Substitutions in a minibinder against an excisionase family DNA binding domain

The target was the DNA binding domain of an excisionase family protein from Mycobacteriales.

Target sequence: MTTTTTTRIRIGTPAVAERLGVSDETIRQEIKRGNLPAIRVGRTYRVLESDVDEYIAAAEAEAYSARKRKVGVEVTSGESEAGAEVRISGPSGSGKSSLVRELRGLWGDAVTAHRYSDDGSEVLRLSTIDVEPSIADVAENDGLPPRFHLANLNA

Starting binder: SSSEVEEILKRLEQAEKRAEENGDVMKALVAETAKAYVIIFSKKGLLSYEELKKLMSKVFKYLE

The predicted pose of the binder on its target:
Amino acid sequence: MTTTTTTRIRIGTPAVAERLGVSDETIRQEIKRGNLPAIRVGRTYRVLESDVDEYIAAAEAEAYSARKRKVGVEVTSGESEAGAEVRISGPSGSGKSSLVRELRGLWGDAVTAHRYSDDGSEVLRLSTIDVEPSIADVAENDGLPPRFHLANLNA
Amino acid sequence: SSSEVEEILKRLEQAEKRAEENGDVMKALVAETAKAYVIIFSKKGLLSYEELKKLMSKVFKYLE
């Protein structure tokens, strides 16, 4: 038989600040903003340790979600005469090269990466098959090789 | 077969969702890219299922 006893341990803002590696004033501001629940005991704030744990988890999730939004990377799939490819696009500095580097680390020789200079997008060709250029690779397309045009796959 | 591909995609989607919940942006992007790759390779028939499974096992070791 398991008896659940909730121990409501409350700690002061200096202890919260030390745990999070921030200033005491930062913690006080988060309490005032309503982001960290607390009760006021005299001139001090008291915070449940469980609420600190939830605050940490929420802050970590928001930081990662904000980084993902800031990166602005879009991934689409398509095909070209050079083989199957996945286009990785987004603004300059969005983290496209980091994603490509990670995938090349996972798959090594199974992939190659190419960059289109016109729009700054990068194309990662995730093929285990080397495809020799063919007449279709130079098909009429306003002077651009077919590999510079990525057809959207409609799954 | 197409049911095996669907299981790979479902597993990748679950891994993507876990990565988003954990705030791991790179894992989420790797999972999304792997899904795109599986979809196009299955449509084109470019890999055997054994080759696809080998590539995806490396992805799952990274994601999980």

All structures and outcomes here were computed, and none has been tested experimentally.

1. The first mutant was I40F+K58R. On binder helix 2, I40 lay against target G78 and A84, while K58 on helix 3 grazed target L106. Predicted binding was much stronger, and both substitutions were kept. In a shifted pose, F40 covered target V75, T76, S77 and A84, and R58 hydrogen-bonded to the target's L106 backbone. The broader ring, the new bond or both could have been responsible.

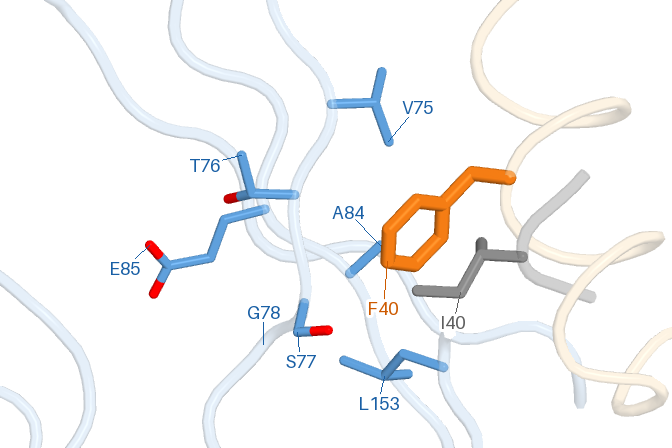
I40F near target V75, T76, S77 and A84, with the old side chain gray, the new one orange and target residues blue. In every panel, a dashed line is a polar contact in that particular model; the text counts only contacts that most of the models share.

2. Y37L+F40I changed that ring and a helix 2 tyrosine, which touched target W107 and L126 and hydrogen-bonded to the S127 backbone. The mutant scored far below the best design so far. L37 kept the packing but lost the bond, and I40 retained only target A84. Reduced coverage at position 40 was a plausible cause, though not isolated here.

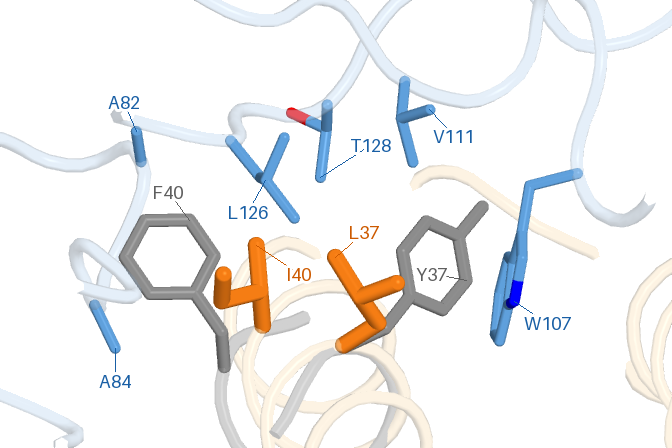
Y37L+F40I among target A84, W107 and L126.

3. Y37A removed the same tyrosine from target W107, L126 and S127. It scored above the best design so far and was carried forward. A37 only brushed target V75 and W107, but the binder shifted, bringing its V30 onto target L103 and its F41 onto target L126, while its L55 gained a backbone hydrogen bond to target W107. A small residue probably let its neighbors settle better.

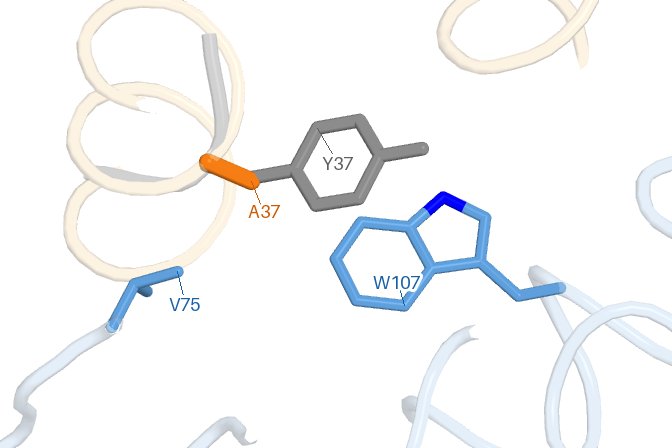
Y37A beside target V75 and W107.

4. E20D+A36L+E51Q involved all three binder helices. E20 touched target Y64 and formed a salt bridge with target K68; A36 and E51 skimmed target V75 and L150, respectively. Predicted binding strengthened, and all three were kept. D20 paired with target R69 and hydrogen-bonded to target S65, despite lying against the target's like-charged E62. L36 met target V73 and V75, while Q51 touched target V131 and P133 and hydrogen-bonded to E132 between them. Any of these could have helped.

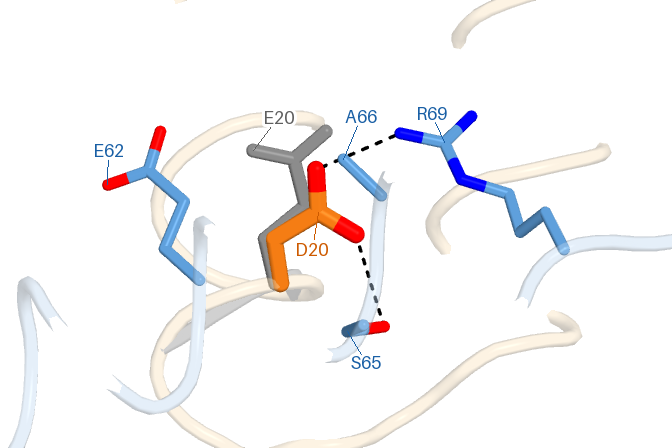
E20D with target E62, S65 and R69.

5. F40S put serine in place of the ring covering target V75, T76, S77 and A84. Much weaker predicted binding followed. Serine hardly reached the patch, and in the shifted pose binder D20 lost its bonds to target S65 and R69. A small polar group apparently could not replace the ring's broad surface.

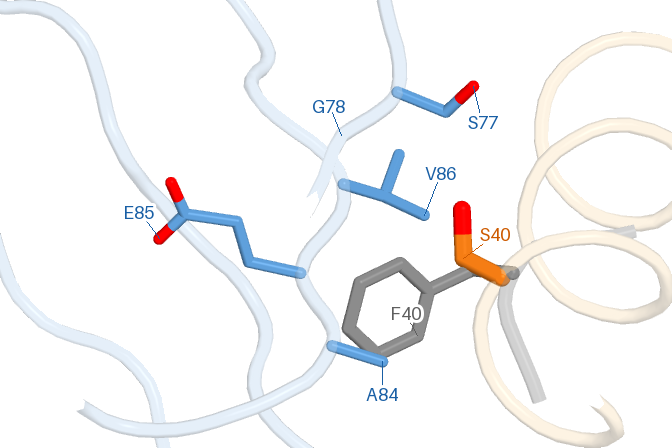
F40S near target S77, G78, A84 and E85.

6. V25I+E32Q altered helix 2, where V25 grazed target S65 and R69 and E32 formed a salt bridge with that arginine. The mutant scored about level and was not adopted. Q32 lost the bridge, but I25 nestled against target Y64, R67 and K68, and binder E16 switched from target R69 to K68. Gains and losses may have cancelled.

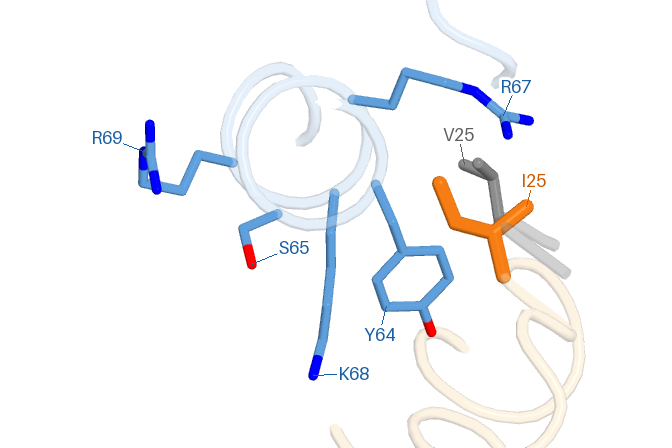
V25I beside target Y64, R67 and K68.

7. V25A shortened the same valine at the edge of target S65 and R69. Predicted binding was essentially unchanged, so valine stayed. A25 had no lasting target contact, suggesting that this position contributed little.

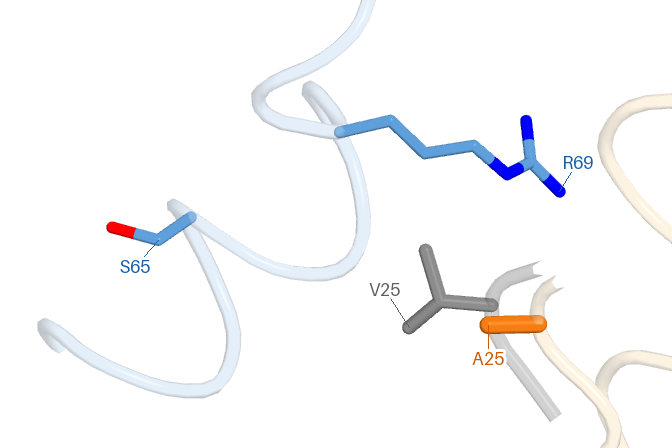
V25A near target S65 and R69.

8. E21M replaced a helix 1 glutamate close to the like-charged target E62. It scored on a par with the best design so far and was set aside. M21 just reached target A58. The repulsion it removed had probably been mild, as is common between charges screened by water.

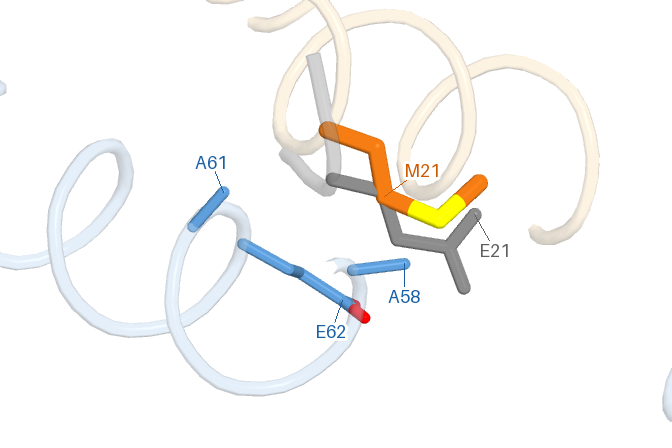
E21M with target A58, A61 and E62.

9. F40I, this time alone, exchanged the ring over target V75, T76, S77 and A84 for a branched side chain. The mutant scored far below the best design so far. I40 held target S77 and A84 but lost V75 and T76 as the pose moved. Together with F40S, this suggested that the patch needed the ring's size and shape as well as its hydrophobicity.

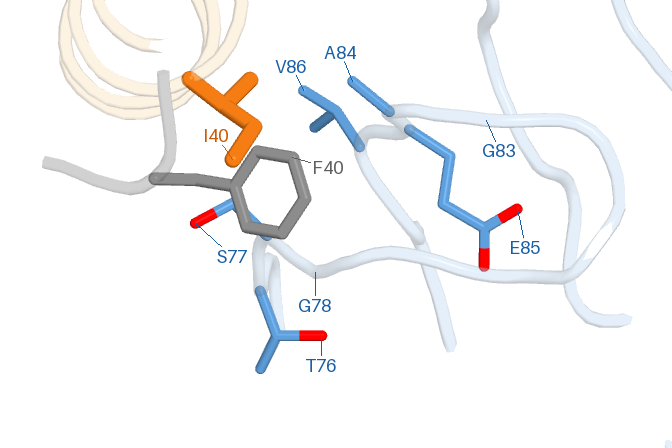
F40I near target T76, S77 and A84.

10. Next came V25I+F41L+E50G. F41 on helix 2 rested on target G83, A84, L126 and T128, whereas V25 only brushed target S65 and R69, and E50 target P133. Predicted binding held steady, and nothing was carried forward. I25 had no stable partner and L41 and G50 made light contact, but a new hydrogen bond from binder S48 to target D130, with added packing elsewhere, may have compensated.

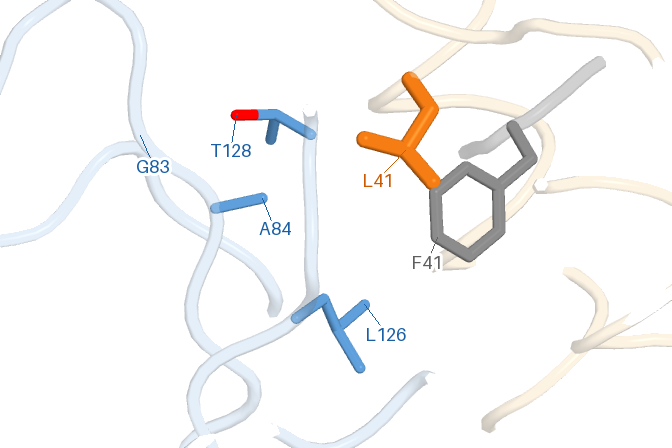
F41L among target G83, A84, L126 and T128.

11. In K44L+M56L+R58I, the original K44 grazed target S77, M56 leaned on target W107, and R58 touched target L106 and hydrogen-bonded to the adjacent G105 backbone. Predicted binding was weaker. L44 found no steady partner, L56 left the tryptophan, and I58 kept its packing without the bond. The two helix 3 losses seemed the likeliest causes but could not be separated.

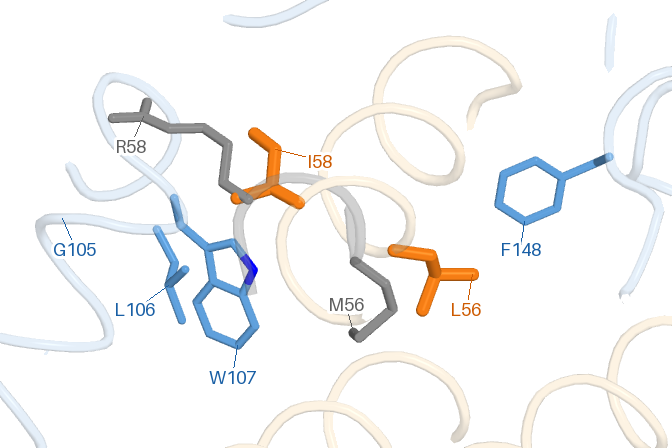
M56L+R58I beside target G105, L106 and W107.

12. A34L enlarged a helix 2 alanine in light contact with target W107. It scored far below the best design so far. Leucine pressed against the tryptophan, but binder T33 lost its packing there and binder L55 its backbone hydrogen bond. The extra bulk probably displaced more useful interactions.

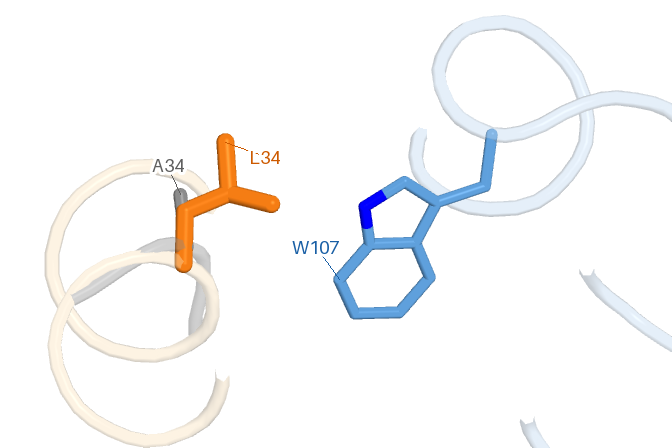
A34L next to target W107.

13. E16R+K54E reversed two charges: E16 on helix 1 paired with target R69, and K54 on helix 3 lay along target V131 and E132. Predicted binding weakened sharply. Neither new residue kept a stable target contact. Each now shared its former partner's charge, so repulsion at either site was a reasonable explanation.

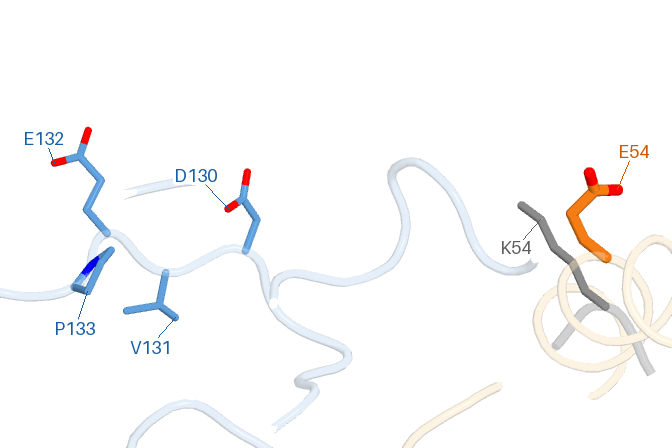
K54E near target D130, V131 and E132.

14. L47S changed a binder loop leucine resting on target T128 and V131. The mutant scored about the same, and leucine was retained. S47 merely skimmed target T128, but binder Q51 moved onto that threonine, perhaps making up the difference.

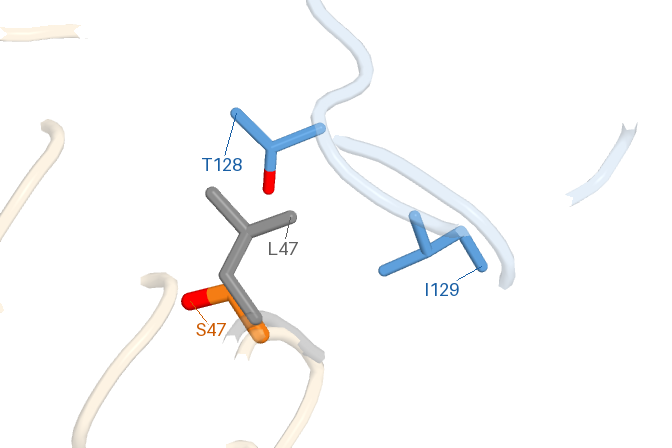
L47S beside target T128 and I129.

15. D20L+V59A replaced the aspartate bonded to target S65 and R69 and a helix 3 valine seated on target L106 and W107. This scored below the best design so far. L20 only grazed target A61 and Y64, and A59 lost steady contact. Either the missing polar bonds or the missing hydrophobic packing could have accounted for it.

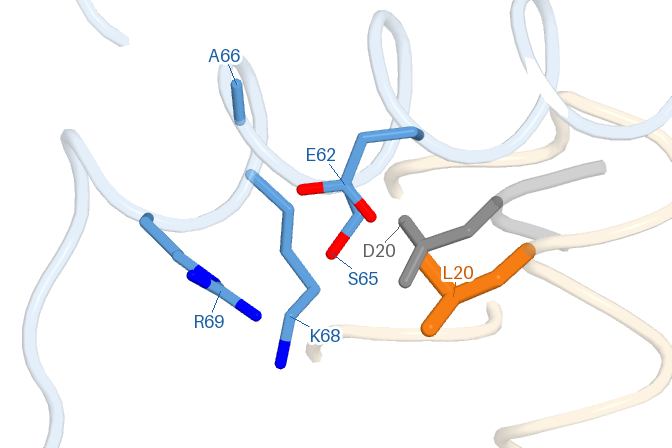
D20L with target E62, S65 and R69.

16. In E16W+A37Y+L55V, the original E16 paired with target R69, A37 brushed target V75, W107 and L126, and L55 touched target V131 and W107, with a backbone hydrogen bond to the latter. Predicted binding was far weaker. The binder took a different pose, in which Y37 hydrogen-bonded to the target's S127 backbone, W16 had no steady partner and V55 kept only its packing against target W107. Crowding at position 37 would fit the Y37A result, though all three substitutions were possible causes.

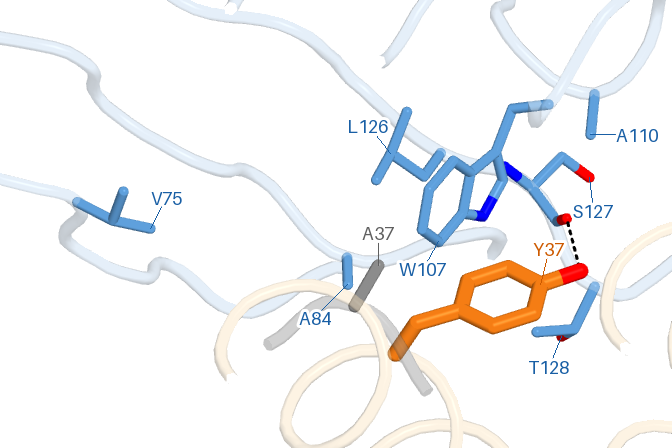
A37Y among target W107, L126, S127 and T128.

The best design overall was mutant 4, carrying E20D+A36L+Y37A+I40F+E51Q+K58R. It scored far above the start, with a confidently predicted interface.

Final binder: SSSEVEEILKRLEQAEKRADENGDVMKALVAETAKLAVIFFSKKGLLSYEQLKKLMSRVFKYLE

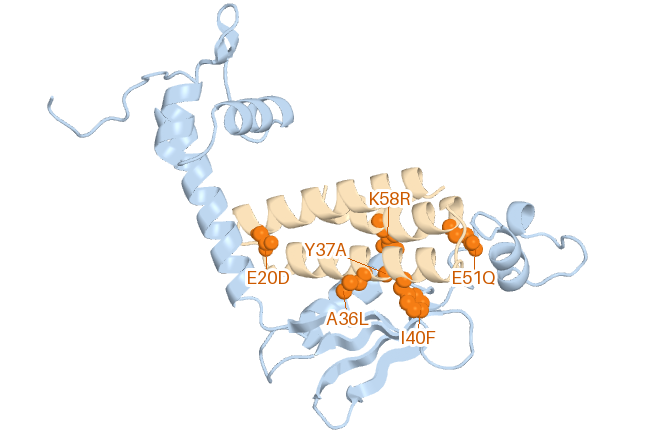
The final complex, with the target pale blue, the binder pale orange and side chains that differ from the start as orange spheres.

For this target, the predictions favored a largely hydrophobic binder face with polar edges. The clearest preferences were phenylalanine at binder position 40, spanning target V75 to S77 and A84, and alanines at 34 and 37, leaving room around target W107. Binder L29, T33 and L36 covered the target's V71, V73 and V75, while binder L55, M56 and V59 surrounded the tryptophan. Evidence from combined substitutions, which was less certain, favored acidic residues at binder 16 and 20 facing target R69, glutamine at 51 and lysine at 54 near target E132, and arginine at 58 reaching the target backbone. Binder positions 21, 25 and 47 tolerated the changes tried. The predictions argued against shrinking F40, adding bulk at 34 or 37, trimming the helix 3 contacts, or reversing the charges at 16 and 54 together.